Interviewer: The starting design is a 94-residue minibinder against 50S ribosomal protein L18e from Nitrososphaerota.

Target: MVNEHIVRMARDLRRMSVTHKAPIWKRVSEFALKTAISKRVINVNGIEKLTKDGDVVIFPGKVLGTGDITHNISLFCFDISKTAVSKVTNAGGRILDYKTLTNERPTGTGVILLG

Binder: SLSDAEVGLALREFFVAVAIEALSGGGGPVKAAIENSPPEYQPIMRDAAARFAAYLDLVLSSSLSPDEKMEYIQEAIRDEVDVVLAEIREARAQ

Structure prediction before any mutation:
Amino acid sequence: MVNEHIVRMARDLRRMSVTHKAPIWKRVSEFALKTAISKRVINVNGIEKLTKDGDVVIFPGKVLGTGDITHNISLFCFDISKTAVSKVTNAGGRILDYKTLTNERPTGTGVILLG
Amino acid sequence: SLSDAEVGLALREFFVAVAIEALSGGGGPVKAAIENSPPEYQPIMRDAAARFAAYLDLVLSSSLSPDEKMEYIQEAIRDEVDVVLAEIREARAQ
């Protein structure tokens, strides 16, 4: 049975892409559809290598806690381990849900999509 | 050339056909409908059909109520028509 949170998120992101004429939300919604079938995974050390201080970042999958992250990011992802949450927040960053991210950046300007 | 209203109606019928074909296990008119479309629209329609079919499968296999499932599917058809119209307009402007 597919979790209704994934369905509601995919729906909301698609609607945001229409409302704000912002293709990034359509792309993130497409990843959410794929994640229901297969999961993408990255560790915090992978995120460290792909980002810089102050980035607003989407990872369309699960973030795990192996390695270190030493700079500030605002991170939205589909799932995240407790260890990864601690490491991101200890580096001064934030974990966002999709509603907070889309409210802050409705057109997706400056948002980096890893994937 | 067709007006936006005429294209919109055709797209709604296209997405209804995608839904029917997905529920019946394939073998319907969707592939032919794409192939009979102008070549510049075909990648747009193919991508949208795949996206909508994946969403349909996700909705139908979810814990949503039957009424919510129907509402979400109908809403998605409306949204996909808008998305494809916008993409076609962009392709025409190129």
């Amino acid at each position: 049975m597919v979790n209704e949170h994934i369905v509601r998120m995919a729906r909301d992101l698609r609607r945001m892409s229409v409302t704000h004429k912002a293709p990034i939300w359509k792309r993130v919604s497409e990843f959410a559809l794929k994640t229901a079938i297969s999961k993408r995974v990255i560790n915090v050390n992978g995120i460290e290598k792909l980002t810089k201080d102050g980035d607003v970042v989407i990872f369309p999958g699960k973030v795990l806690g192996t390695g270190d992250i030493t700079h500030n990011i605002s991170l939205f992802c589909f799932d995240i381990s407790k260890t990864a949450v601690s490491k991101v927040t200890n580096a001064g960053g934030r974990i966002l849900d999709y509603k907070t991210l889309t409210n802050e950046r409705p057109t997706g300007t400056g948002v980096i999509l890893l994937g | 050339s067709l007006s936006d209203a005429e294209v919109g109606l055709a797209l709604r019928e296209f997405f209804v056909a995608v839904a029917i074909e997905a529920l019946s296990g394939g073998g319907g008119p969707v592939k032919a409908a794409i192939e009979n479309s102008p070549p510049e629209y075909q990648p747009i329609m193919r991508d949208a059909a795949a996206r909508f079919a994946a969403y349909l499968d996700l909705v139908l296999s979810s814990s949503l109520s039957p009424d919510e499932k129907m509402e979400y599917i109908q809403e998605a058809i409306r949204d996909e028509v808008d998305v494809v119209l916008a993409e076609i307009r962009e392709a025409r402007a190129q």

How does it sit?

Designer: Binder helices 3 and 4 face the target. Their Tyr55, Leu58 and Tyr72 cover a hydrophobic patch of target Val2, Val7 and Leu33, while Glu75 and Asp79 pair with target arginines. All structures and outcomes here are computed, so real binding may differ.

Interviewer: Is Arg51→Tyr + Ala76→Ser + Ala86→Arg stronger or weaker than the start?

Designer: Stronger, by prediction, so it becomes the parent sequence for further mutations. On helix 3, Arg51 paired with target Glu30 but sat near positive Lys26. Tyrosine lies against target Arg14, Glu30 and Leu33 and hydrogen-bonds to Ser29. Arg86 reaches target Lys21, while Ser76 makes no lasting contact. No mutation can take sole credit.

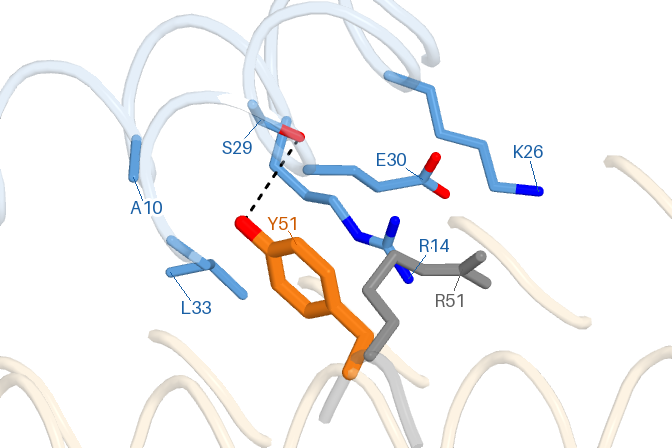
Arg51→Tyr (old side chain gray, new orange) with target Arg14, Ser29, Glu30 and Leu33 (blue). These views use one predicted model apiece and draw its polar contacts as dashes; the description keeps to bonds found in a majority of the models.

Interviewer: Does Ala48→Trp + Ser62→Ile weaken binding?

Designer: Yes, predicted binding falls sharply. Ala48 grazed target Arg14, and loop residue Ser62 touched target Val2. Larger side chains may crowd these spots, but no reliable pose emerges.

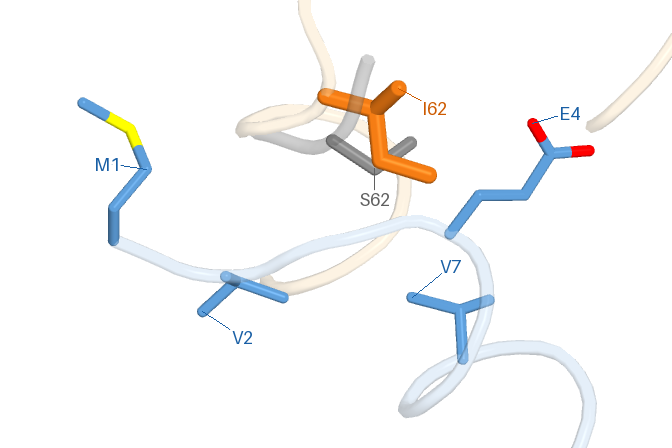
Ser62→Ile with target Met1 and Val2.

Interviewer: My colleague thinks Leu58→Val + Val83→Ala binds more poorly. Is that true?

Designer: No, it is predicted to bind more strongly and becomes the parent sequence. Position 58 keeps target Val2 and trades Ile6 and Val7 for Leu33. On helix 4, Ala83 largely withdraws from target Arg14 and Val18. Less bulk may let the helices settle, as Tyr51 gains a hydrogen bond to target Ala10's backbone.

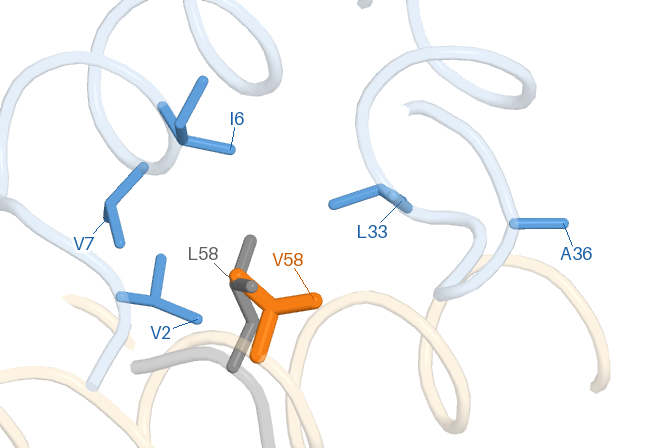
Leu58→Val with target Val2, Ile6, Val7 and Leu33.

Interviewer: True or false: Glu75→Lys + Arg86→Glu favors binding.

Designer: False; it is expected to disfavor binding heavily. The model cannot place it confidently. Glu75 formed salt bridges with target Arg11 and Arg15, which would probably repel lysine. Arg86's contact with target Val18 may also suffer.

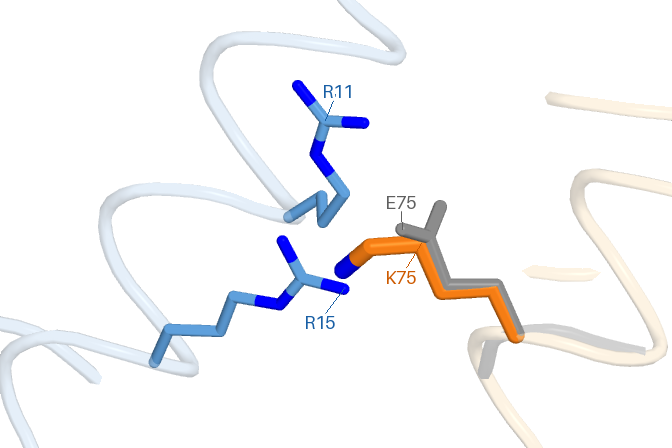
Glu75→Lys, overlaid on the earlier pose, with target Arg11 and Arg15.

Interviewer: Is Val58→Lys + Tyr72→Asp stronger or weaker?

Designer: Much weaker, in the model. Lys58 still touches target Val2 and Leu33, but brings charge onto a hydrophobic patch. Asp72 pairs with target Arg11, which may not replace the ring's packing against target Glu4, Val7 and Arg11.

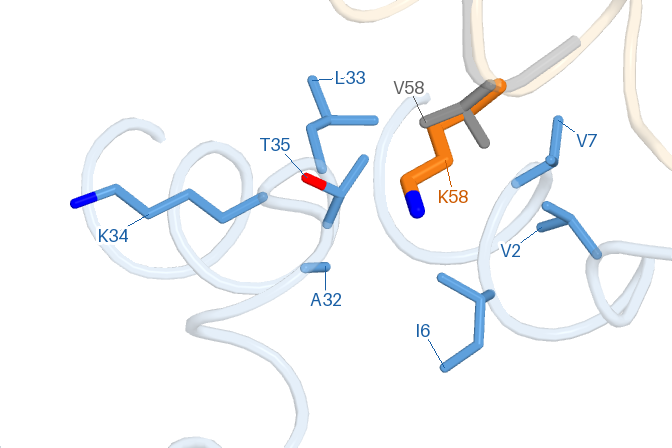
Val58→Lys with target Val2 and Leu33.

Interviewer: Does Gln74→Lys weaken binding?

Designer: Yes, it is predicted to. Neither side chain at this helix 4 position steadily touches the target, so contacts don't explain the loss.

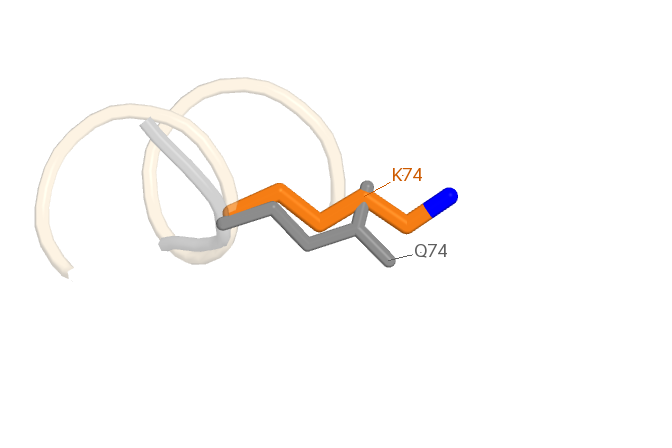
Gln74→Lys, with no target residue close enough to draw.

Interviewer: My colleague expects poorer binding from Ser61→Asn + Glu75→Pro + Glu90→Gln. Do you agree?

Designer: Yes, predicted binding is far poorer. The pose changes, losing Ser61's backbone hydrogen bond to target Val2, Glu75's arginine pairings and Glu90's salt bridge to target Lys21. Proline may also distort helix 4.

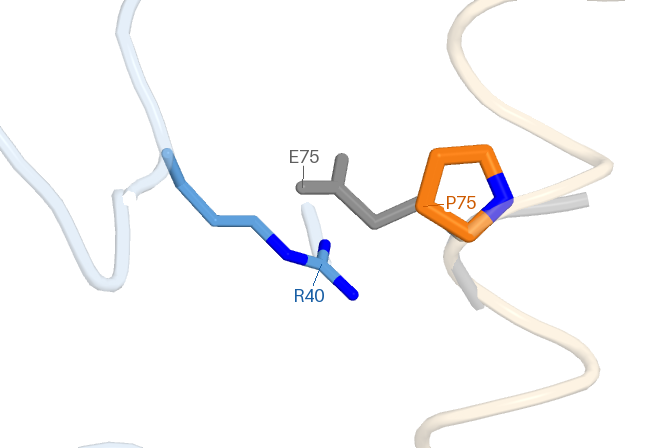
Glu75→Pro with target Arg40, the old binder overlaid on the new pose.

Interviewer: True or false: Ser61→Pro + Glu90→Asp favors binding.

Designer: False; computed binding drops steeply, with no dependable pose. Proline lacks an amide hydrogen and could disrupt the backbone pairing with target Val2, while aspartate shortens the reach toward target Lys21.

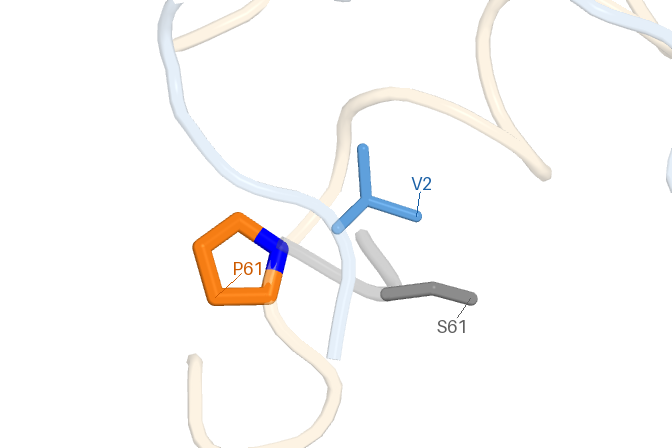
Ser61→Pro, overlaid on the earlier pose, with target Val2.

Interviewer: Is Tyr51→Arg + Val58→Leu stronger or weaker than the parent sequence?

Designer: Far weaker, by prediction. Arg51 gives up tyrosine's hydrogen bonds and sits near target Arg14 and Lys26, suggesting repulsion. Leu58 touches target Val2, Ile6 and Val7, which looks chemically suitable.

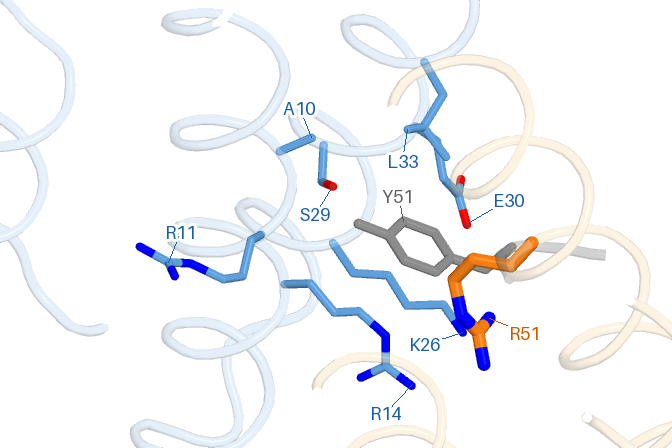
Tyr51→Arg with target Arg14, Lys26 and Ser29.

Interviewer: Does Tyr55→Arg weaken binding?

Designer: Yes, severely in the model, which finds no convincing placement. From helix 3, the ring rested against target Val7, Ala10, Arg11 and Leu33. Arginine probably fits this largely nonpolar surface badly and puts like charges together.

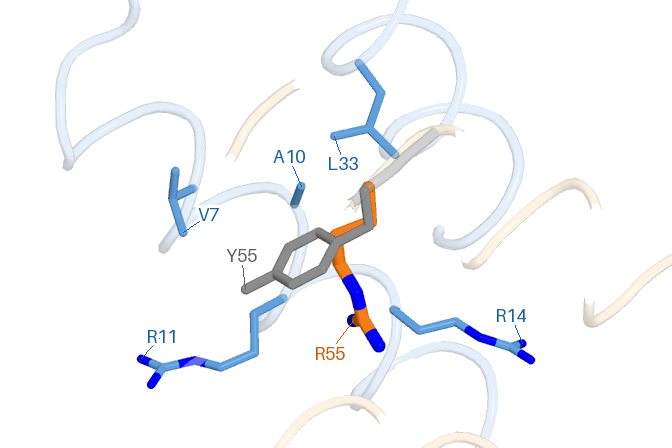
Tyr55→Arg, overlaid on the earlier pose, with target Val7, Ala10, Arg11 and Leu33.

Interviewer: Does Tyr51→Arg + Val58→Leu + Ala83→Val bind more poorly, as my colleague suspects?

Designer: Yes, the predicted loss is large, and the pose is uncertain. Valine restores bulk near target Arg14 and Val18 without rescuing the other two mutations. Losing Tyr51's packing and hydrogen bonds is again a plausible cause.

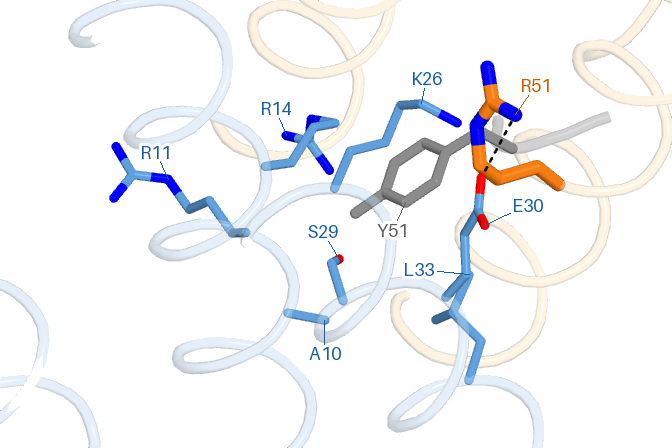
Tyr51→Arg with target Ala10, Arg14 and Ser29.

Interviewer: True or false: Val58→Leu alone favors binding.

Designer: True, by prediction, and this becomes the parent sequence. Leucine keeps target Val2 and Leu33 and adds Ile6 and Val7, apparently filling the patch better. That implicates Arg51 in the two losses that also included Val58→Leu, and suggests Val83→Ala drove the gain when paired with Leu58→Val.

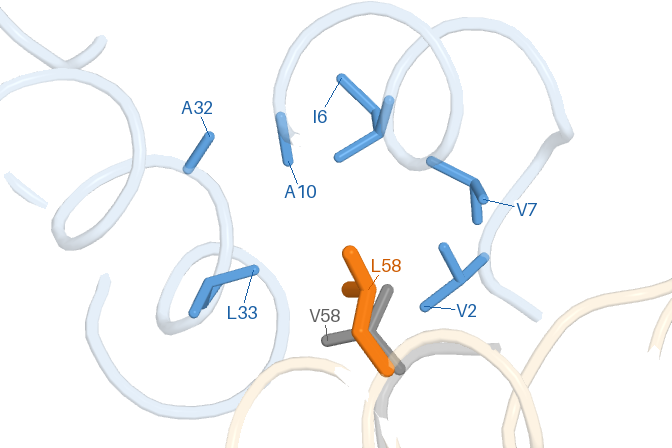
Val58→Leu with target Val2, Ile6, Val7 and Leu33.

Interviewer: Is Leu58→Phe + Ser62→Asp stronger or weaker?

Designer: Much weaker, as modelled, with no trustworthy pose. Phenylalanine may overfill leucine's space, and aspartate puts charge where serine touched target Val2. Either could be responsible.

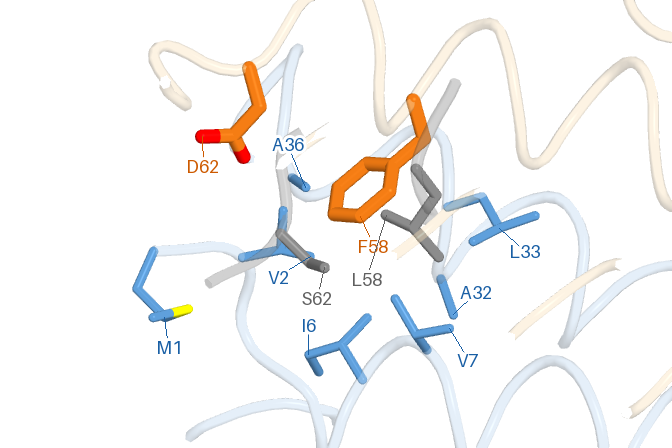
Leu58→Phe + Ser62→Asp with target Val2, Ile6, Val7 and Leu33.

Interviewer: Does Leu58→Arg + Ser63→Ala + Glu75→Arg weaken binding?

Designer: Yes, a large loss is expected. The binder shifts: Arg58 leaves the hydrophobic patch to pair with target Asp55, loop position 63 exchanges target Met1 and Val2 for Lys49, and Arg75 lies near target Arg40. The new charges probably suit the original site poorly.

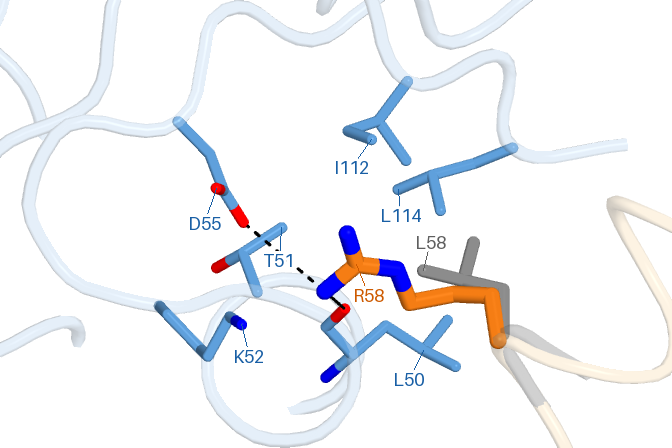
Leu58→Arg with target Leu50, Lys52 and Asp55, the old binder overlaid on the new pose.

Interviewer: My colleague thinks Ser61→Thr + Glu90→Asp binds more poorly. Does it?

Designer: No, predicted binding is comparable, and the parent sequence stays. Thr61 only grazes target Met1 and Val2, while Asp90 keeps the salt bridge to target Lys21. This points to proline as the problem in Ser61→Pro + Glu90→Asp.

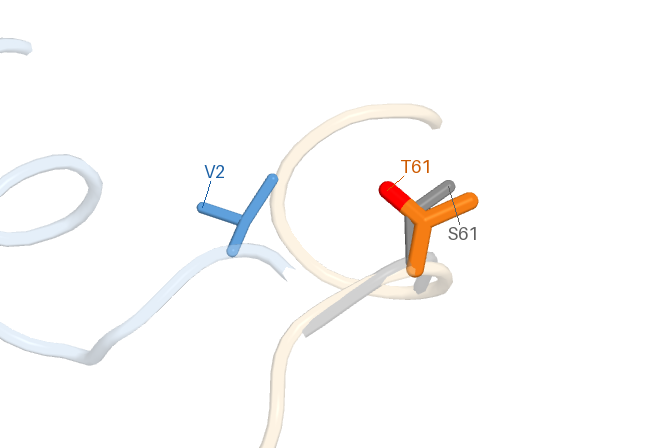
Ser61→Thr with target Val2.

Interviewer: True or false: Asp82→Glu favors binding.

Designer: False; computed binding is about the same, so the mutation isn't kept. On helix 4, Asp82 only brushed target Val18 and glutamate makes no lasting contact, so little seems at stake.

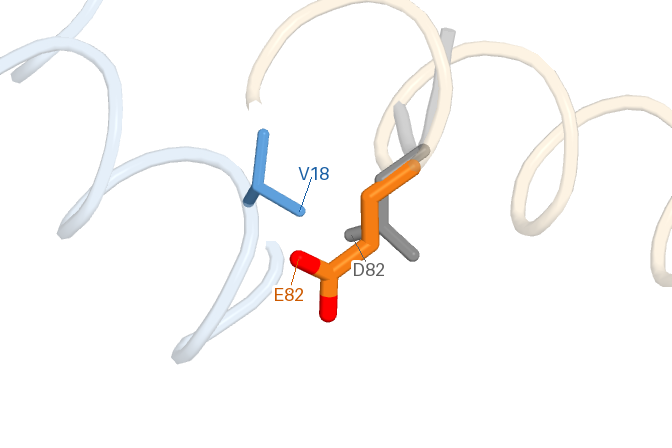
Asp82→Glu with target Val18.

Interviewer: Is Ser61→Met + Glu75→Arg + Asp79→Asn stronger or weaker?

Designer: Far weaker, by prediction, with no settled pose. Both acids paired with target Arg15, and Glu75 also with target Arg11, so reversing one charge and removing the other probably undoes that attraction. Methionine's effect beside target Val2 can't be separated out.

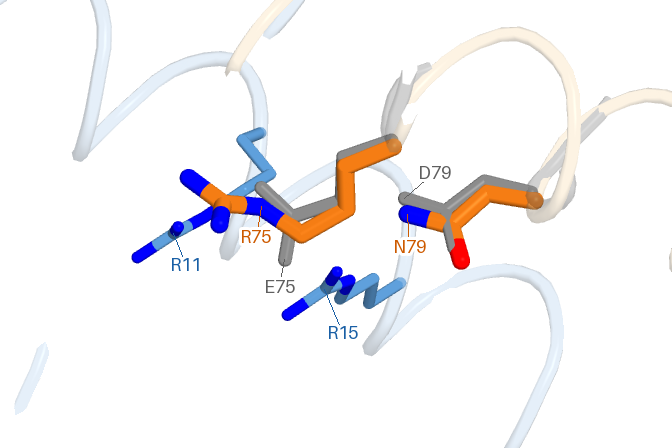
Glu75→Arg + Asp79→Asn, overlaid on the earlier pose, with target Arg11 and Arg15.

Interviewer: Which design is best overall?

Designer: The one carrying Arg51→Tyr + Ala76→Ser + Val83→Ala + Ala86→Arg, predicted to bind far better than the start.

Final sequence: SLSDAEVGLALREFFVAVAIEALSGGGGPVKAAIENSPPEYQPIMRDAAAYFAAYLDLVLSSSLSPDEKMEYIQESIRDEVDAVLREIREARAQ

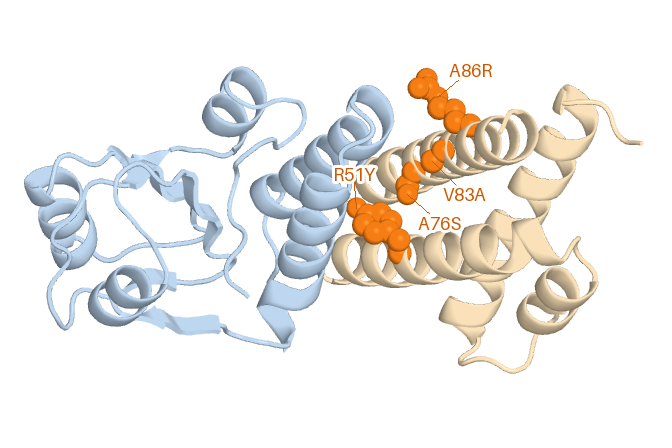
The final complex, target pale blue and binder pale orange, with side chains that differ from the start as orange spheres.

Interviewer: What does this target want from a binder?

Designer: The predictions favor tyrosines at binder positions 51 and 55 and leucine at 58, covering the surface around target Val2, Val7 and Leu33, probably helped by binder Tyr72. They favor acids at 75 and 79 facing target Arg11 and Arg15, though these change only alongside other positions, and a small alanine at 83. They argue against positive charge at 51, 55, 58, 74 or 75 and, less certainly, against proline at 61 or 75 and extra bulk at 48, 58 or 62.